The binder covers a surface of the ribosomal silencing factor RsfS, from Chloroflexota, where a beta sheet meets neighbouring helices and loops. Aromatic and aliphatic side chains make up much of this patch, alongside several acidic ones. The binder is a helical miniprotein of 83 residues that meets it mainly through its second and third helices.

Target sequence: MNTRWRHSLDALELARHIVDVVEDNKAQDIVLLDLRPDTVIADFFVICNGSSDRQLRALTDYIREGLKEDYKVRPFAVEGKPESGWVLLDYGDVVVHIFTAEQREFYGLESLWGEVANVLLSIQ

Starting binder: MKEEVIEAKEKIKELYEILKEIKKNEKNFSSNPEIKEYLKDYIDILDFIFRKVLSKPDEQIIKAHKILEKEMEKFLKLIEENQ

The two are predicted to dock like this:
């Protein structure tokens, strides 16, 4: 069966694609949070860990290049720096956080977004 | 309804000014250099959130005020617990 469609990615499809990209590139502790319907920031958060500033940079590059190549999508903003242990990519309705494990543990994800989000996916 | 939105926007801007004042004092965060950098990065996360909320349509602002108030309370506790 052939499907003829040229769809823009919707937010959930974009978030799932980002999860696939980071999983394929060995990110750890991947979580997809559904912030709907009470969100004011984004529809979805993708949160994952990298083991080093090099891996944070690599994950950032893989996401940006993969989405650009496959879907012609670029982030609205990139915040943080791999060498600080945190990077944020703002894709509008999807926001990606990449942390070192230590920095993520210090923040406690539940204290940041846990009261307003449902966990759709958790990959260790 | 209009008045509630105006008040919520003003309160969000007040919280954002508080975050800016916290940032001015960031050199006095924690004696632990690693914890100090984590707290400074949290300022950048909150700054992103404030900027994104302030760009939203007016009807979403009232919900945002309560969320931002809670996040600022959590951040202040995190700073205090790590002094």
């Amino acid at each position: 069966m052939n499907t003829r469609w040229r769809h823009s990615l919707d937010a959930l499809e974009l978030a799932r694609h980002i999860v696939d990209v980071v999983e394929d590139n060995k990110a750890q502790d991947i979580v997809l949070l559904d912030l709907r319907p009470d969100t004011v920031i984004a529809d979805f958060f993708v949160i994952c860990n990298g083991s080093s500033d090099r891996q944070l940079r690599a994950l950032t590059d893989y996401i940006r290049e993969g989405l650009k190549e496959d879907y012609k999508v670029r982030p609205f903003a990139v915040e943080g720096k791999p060498e600080s242990g945190w990077v944020l990519l703002d894709y509008g309705d999807v926001v990606v956080h990449i942390f070192t494990a230590e920095q993520r543990e210090f923040y406690g994800l539940e204290s940041l977004w846990g009261e307003v989000a449902n966990v759709l996916l958790s990959i260790q | 309804m209009k008045e509630e939105v105006i008040e919520a926007k003003e309160k969000i801007k007040e919280l954002y000014e508080i975050l800016k004042e916290i940032k001015k004092n960031e050199k006095n965060f924690s004696s632990n250099p690693e914890i100090k950098e984590y707290l400074k990065d949290y300022i950048d996360i909150l700054d992103f959130i404030f900027r994104k909320v302030l760009s939203k349509p007016d009807e979403q602002i009232i919900k945002a005020h309560k969320i931002l108030e809670k996040e600022m309370e959590k951040f202040l506790k995190l700073i205090e617990e790590n002094q």

Nothing here has been assayed: all structures and effects on binding are a model's predictions. Each candidate is built on the running best, which at first is the starting binder.

## Candidate 1: position 52

K to R at position 52 yields a binder predicted to grip the target less firmly than the running best. The binder's K52, on helix 2, lies against target I41, forms a salt bridge with target D90 and hydrogen bonds to the backbone of target G92. Arginine keeps all of that and adds a hydrogen bond to the I41 backbone, so the contacts don't explain the decline. The lysine stays.

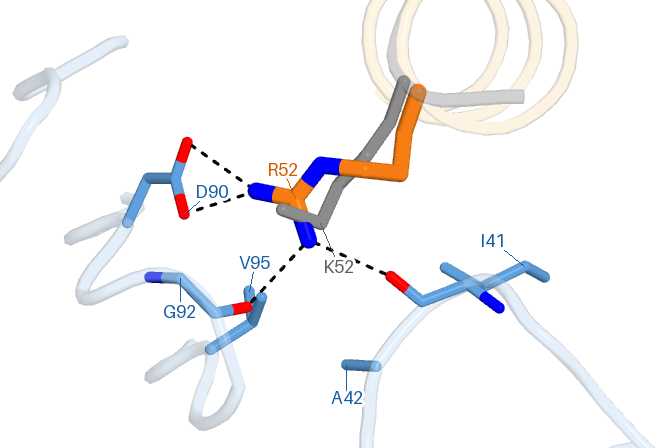
K to R at position 52, with the old side chain in gray, the new one in orange, and target residues including I41, D90 and G92 in blue. Each close-up shows one of several predicted models, with close polar atoms joined by dashes; only those that persist from model to model count as bonds in the text.

## Candidate 2: positions 52 and 70

According to the prediction, the variant with K to L at position 52 and K to H at position 70 binds far worse than the running best. The model cannot place it reliably, so there are no new contacts to read. Leucine cannot make lysine's polar bonds to target D90 and G92, while the binder's K70, on helix 3, only grazes target E115. That makes position 52 the likelier culprit, though this pair alone can't settle it.

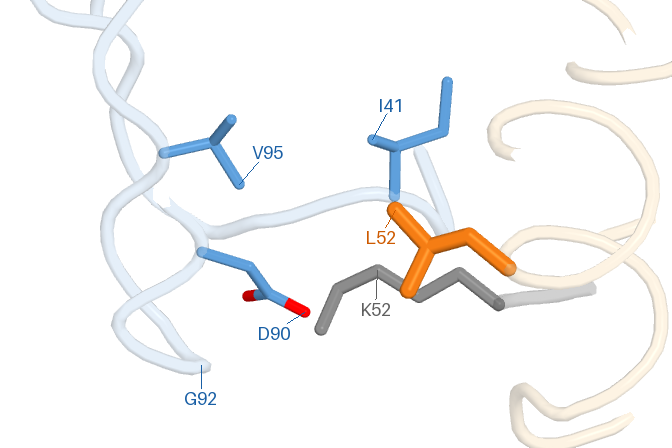
K to L at position 52, beside target I41, D90, G92 and V95.

## Candidate 3: positions 38 and 52

Per the model, binding after Y to A at position 38 and K to M at position 52 moves sharply downward from the running best. The binder's Y38, on helix 2, rests against target E102, Q103 and F106, with a hydrogen bond to E102 and a backbone hydrogen bond to target Y107. Alanine removes that ring, and methionine removes the charge facing target D90. No dependable pose emerges, and either mutation could be responsible.

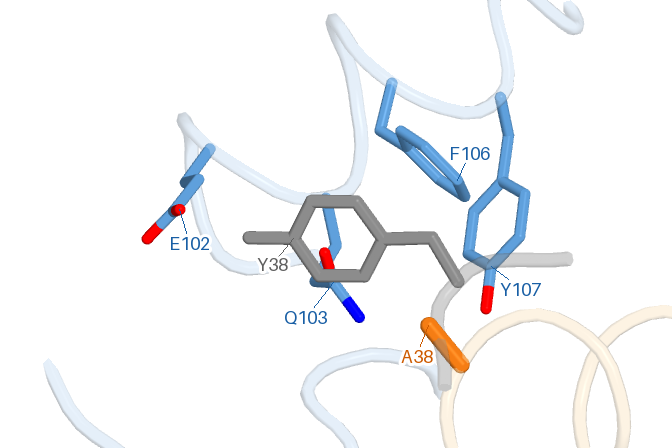
Y to A at position 38, beside target E102, Q103, F106 and Y107.

## Candidate 4: position 52

K to M at position 52, on its own, yields a binder expected to grip far less firmly than the running best. Again the model finds no convincing way to dock it. Methionine resembles lysine's long, flexible stem but lacks the charged tip. The inference is that greasy contact with target I41 is not enough, and that the amine's bonds to target D90 and G92 matter.

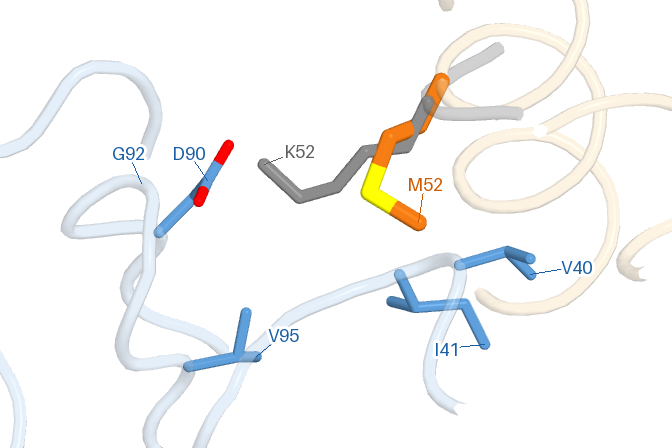
K to M at position 52, overlaid on the earlier design's pose, near target I41, D90 and G92.

## Candidate 5: position 38

The variant with Y to I at position 38 is predicted to bind far worse than the running best. Its placement is too uncertain to interpret. Isoleucine is hydrophobic, but it is short and branches next to the backbone, so it plausibly cannot reach across target Q103 and F106 as tyrosine does.

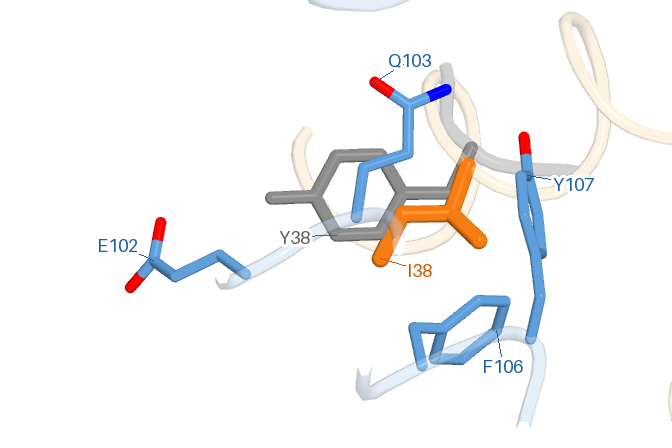
Y to I at position 38, overlaid on the earlier design's pose, near target E102, Q103, F106 and Y107.

## Candidate 6: position 51

Modelled binding after R to E at position 51 falls steeply relative to the running best. The binder's R51, on helix 2, forms a salt bridge with E79 on a target strand. The variant has no trustworthy pose, but the chemistry suggests a simple cause: an attraction is replaced by repulsion between two carboxylates.

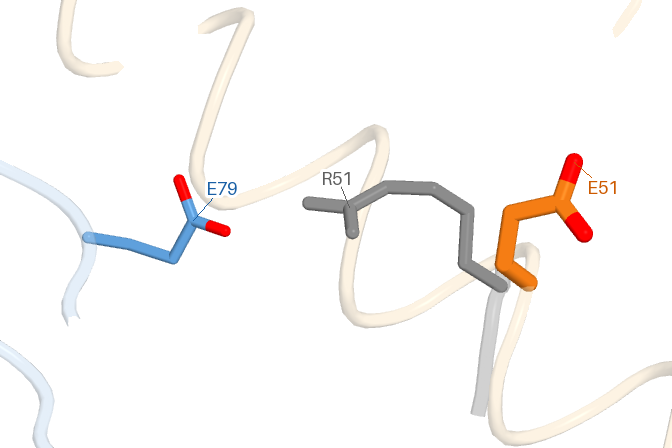
R to E at position 51, beside target E79.

## Candidate 7: position 74

K to R at position 74 yields a looser predicted grip than the running best. The binder's K74, on helix 3, just brushes target S111 and L112, whereas arginine hydrogen bonds to the backbone of target Y107 and touches target G108. Contacts along helix 2 rearrange as well. Some appear, but binder D41 loses its hydrogen bond to target Q103, and binder D44 leaves target W86. The local gain may be paid for elsewhere.

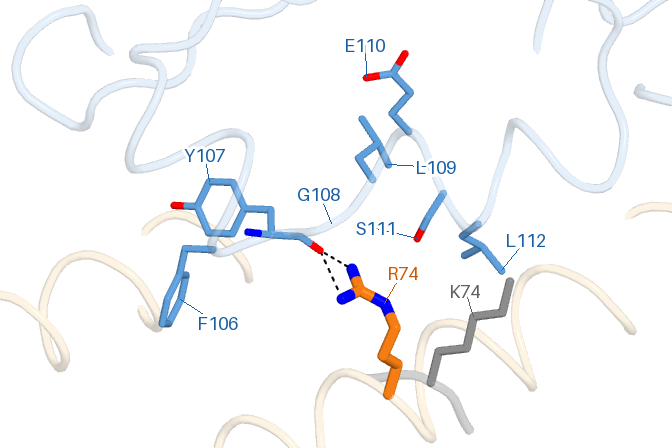
K to R at position 74, near target Y107, G108, S111 and L112.

## Candidate 8: position 63

According to the prediction, the variant with K to G at position 63 binds much worse than the running best. The binder's K63 pairs with D38 in a target loop, and the glycine variant cannot be docked with confidence. Glycine both removes the salt bridge and is a poor helix former, so the damage may come from loosening helix 3 as much as from losing the charge.

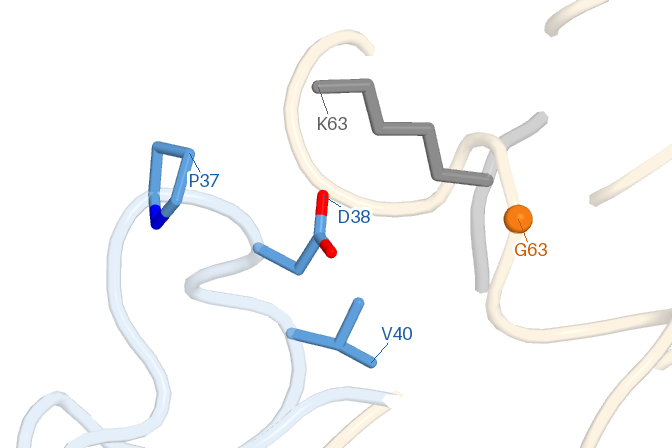
K to G at position 63, near target P37, D38 and V40.

## Candidate 9: position 74

Per the model, binding after K to A at position 74 moves downward from the running best. Alanine keeps a glancing contact with target L112 but no longer reaches target S111. Farther off, binder Y38 stops packing against target E102 and binder I45 leaves target F99, while binder F48 picks up target E79. Even a marginal residue may influence how the rest of the binder sits.

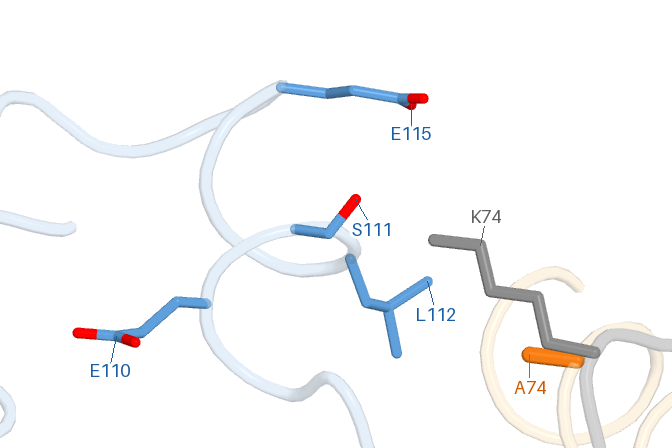
K to A at position 74, near target E110, S111, L112 and E115.

## Candidate 10: positions 54 and 74

L to F at position 54 with K to E at position 74 yields a binder computed to hold the target less firmly than the running best. Neither residue at 54 makes lasting contact with the target, and glutamate at 74 only skims target L112, so the contacts say little. An acid near target E110 and E115 could be unfavourable, but phenylalanine could also disturb the binder's own packing. The starting binder remains the running best.

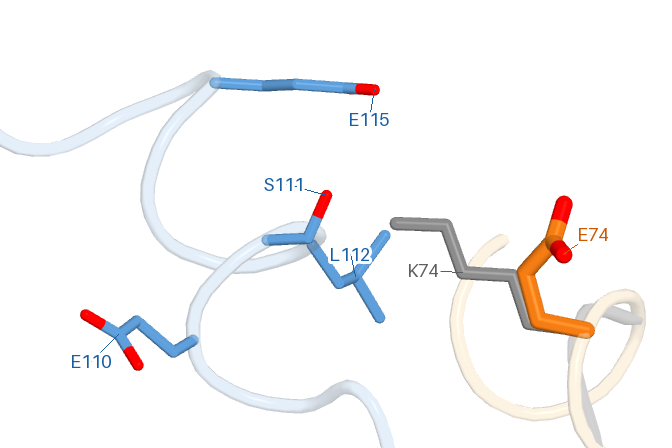
K to E at position 74, near target E110, S111, L112 and E115.

## Candidate 11: position 34

According to the prediction, the variant with E to K at position 34 binds better than the running best. The binder's E34, early in helix 2, sits close to target E102, putting two negative charges together. Lysine lies against that glutamate and forms a salt bridge with it. Turning repulsion into attraction is the likely source of the gain, and K34 is carried forward.

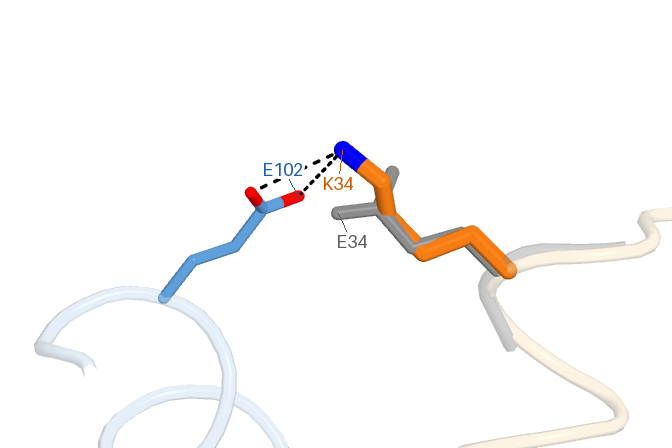
E to K at position 34, beside target E102.

## Candidate 12: positions 42 and 61

Per the model, binding after Y to A at position 42 and I to K at position 61 drops far below the running best. The binder's Y42, on helix 2, touches target Y107 and L109 and has a backbone hydrogen bond to Y107. Alanine retains only the packing against Y107, and binder D41 loses its hold on target W86 and Q103. Position 61 has no consistent target contact before or after, but a charge there might unsettle the binder's fold. The effects can't be separated, and neither mutation is kept.

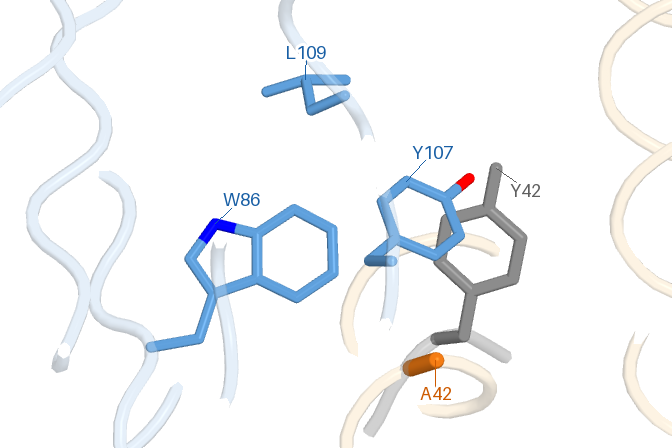
Y to A at position 42, near target W86, Y107 and L109.

## Candidate 13: position 41

D to N at position 41 yields a binder predicted to grip more firmly than the running best. Like aspartate, asparagine at this helix 2 position leans on target W86 and hydrogen bonds to target Q103, but it adds a hydrogen bond to the backbone of target S84. An amide can donate as well as accept, and it sheds a negative charge near an acidic surface. That apparently outweighs the hydrogen bonds lost from binder Y38 to target E102 and from binder Y42 to target Y107. N41 joins K34 in the running best.

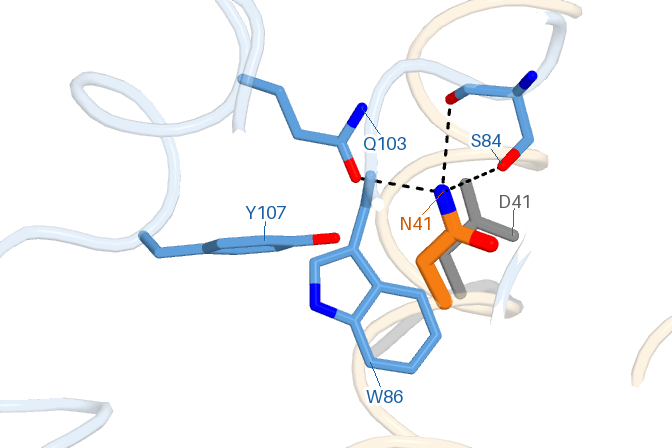
D to N at position 41, near target S84, W86, Q103 and Y107.

## Candidate 14: position 38

The variant with Y to M at position 38 is predicted to bind about as well as the running best. Methionine gives up target E102 but keeps the packing against target Q103, F106 and Y107, along with the backbone hydrogen bond to Y107. Set beside isoleucine, which was tried in the starting binder, this suggests that reach and shape count for more here than an aromatic ring. With no gain, Y38 stays.

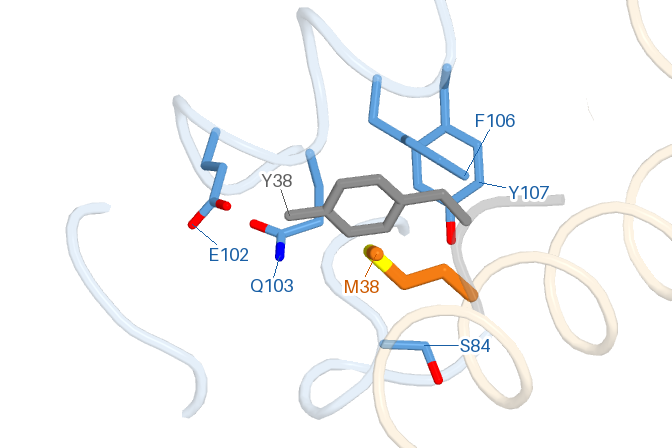
Y to M at position 38, near target E102, Q103, F106 and Y107.

## Candidate 15: positions 42 and 49

Per the model, binding after Y to Q at position 42 and I to Y at position 49 moves upward from the running best. On helix 2, the binder's I49 touches only target I41. Tyrosine also reaches target F45 and W113 and hydrogen bonds to target H97, a good match for a ring with a polar tip. Glutamine at 42 stays against target Y107 but lets go of target L112.

Elsewhere, binder E71 gains a hydrogen bond to target W113, while the salt bridge from binder K63 to target D38 disappears, so that bridge seems dispensable here. Y49 is the tempting explanation for the gain, but neither mutation is tested alone. Both are carried forward.

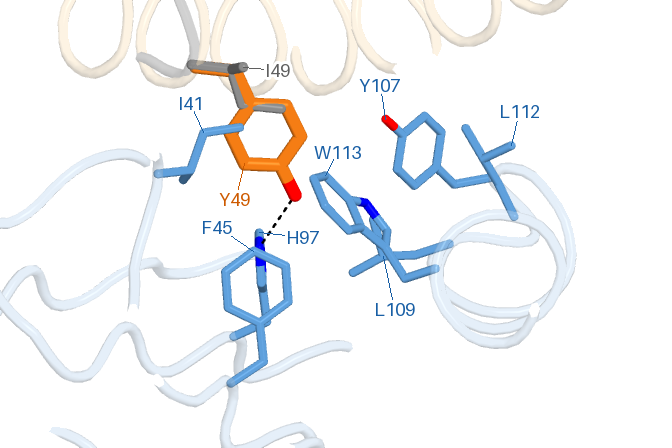
I to Y at position 49, near target I41, F45, H97 and W113.

## Candidate 16: position 71

E to L at position 71 yields a binder expected to grip far less firmly than the running best. The binder's E71, on helix 3, hydrogen bonds to target Y107 and W113 while lying against target L112. Leucine keeps only the L112 contact, and the whole binder shifts, with its I35 coming off target F106. The neighbourhood looks hydrophobic, but tyrosine and tryptophan carry hydrogen bond donors that probably need an acceptor. The mutation is dropped.

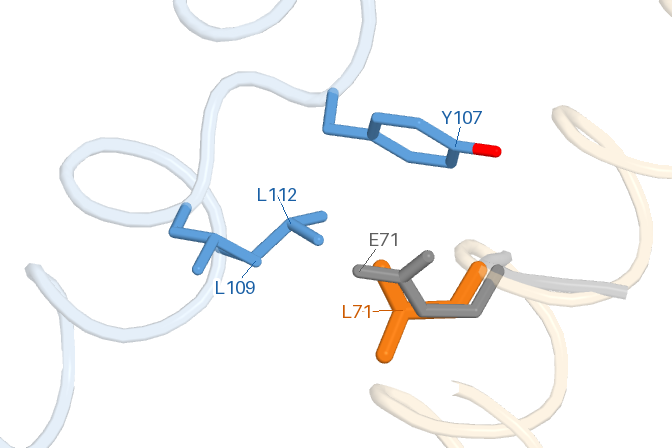
E to L at position 71, with the old binder overlaid on the new pose, near target Y107, L109 and L112.

## Candidate 17: position 71

According to the prediction, the variant with E to D at position 71 binds much the same as the running best. The shorter acid loses the hydrogen bond to target W113 but keeps the one to target Y107 and still touches target L112, which binder I67 now also contacts. This points to the carboxylate and its bond to Y107 as the important part. E71 stays.

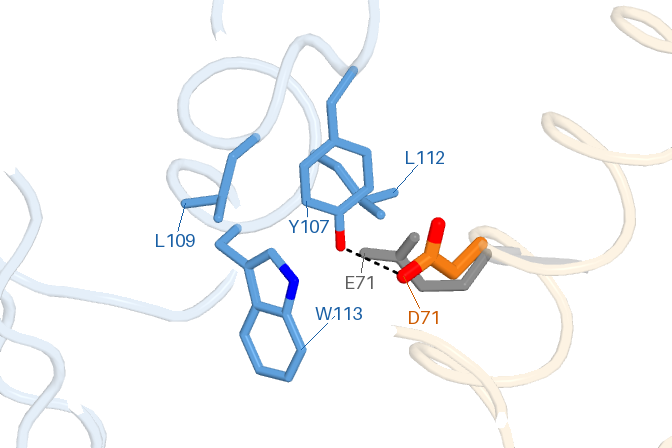
E to D at position 71, near target Y107, L109, L112 and W113.

## What the predictions favor

The overall best is candidate 15, which carries E to K at position 34, D to N at position 41, Y to Q at position 42 and I to Y at position 49. It is predicted to bind far better than the starting binder, and the model is confident in its interface.

Final binder: MKEEVIEAKEKIKELYEILKEIKKNEKNFSSNPKIKEYLKNQIDILDFYFRKVLSKPDEQIIKAHKILEKEMEKFLKLIEENQ

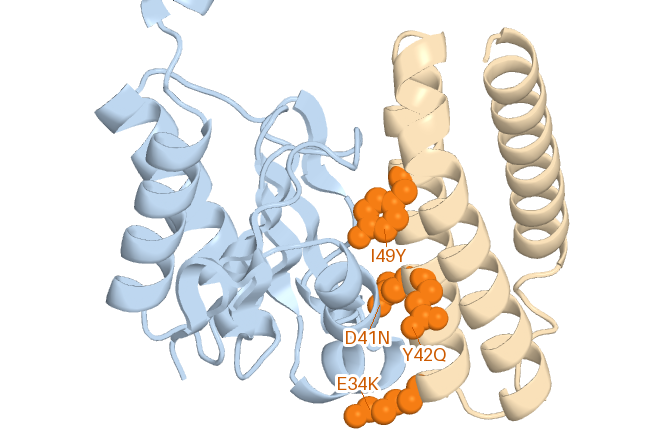
The final complex, with the target in pale blue, the binder in pale orange and the side chains that differ from the start as orange spheres.

The predictions favor a hydrophobic stripe along binder helix 2. Binder I45 and F48 cover the target's sheet around W86, L88, V95 and F99, and binder Y49, introduced together with Q42, extends to target F45, H97 and W113. Binder I35, L39 and L78 gather around target F106, along with a long side chain at 38, where tyrosine or methionine serves.

Around that stripe, they favor positive charges facing the target's acids: binder K34 at target E102, binder R51 at target E79 and binder K52 at target D90. Lysine beats every replacement tried at 52 and at 74. An amide suits position 41, between target S84 and Q103, and an acid of either length suits 71, next to target Y107.

The changes to avoid, by these predictions, are acids at 34 or 51, hydrophobic replacements at 52 or 71, isoleucine at 38 and glycine at 63. Extra contacts alone are an unreliable guide, since arginine adds a hydrogen bond at both 52 and 74 and still lowers predicted binding.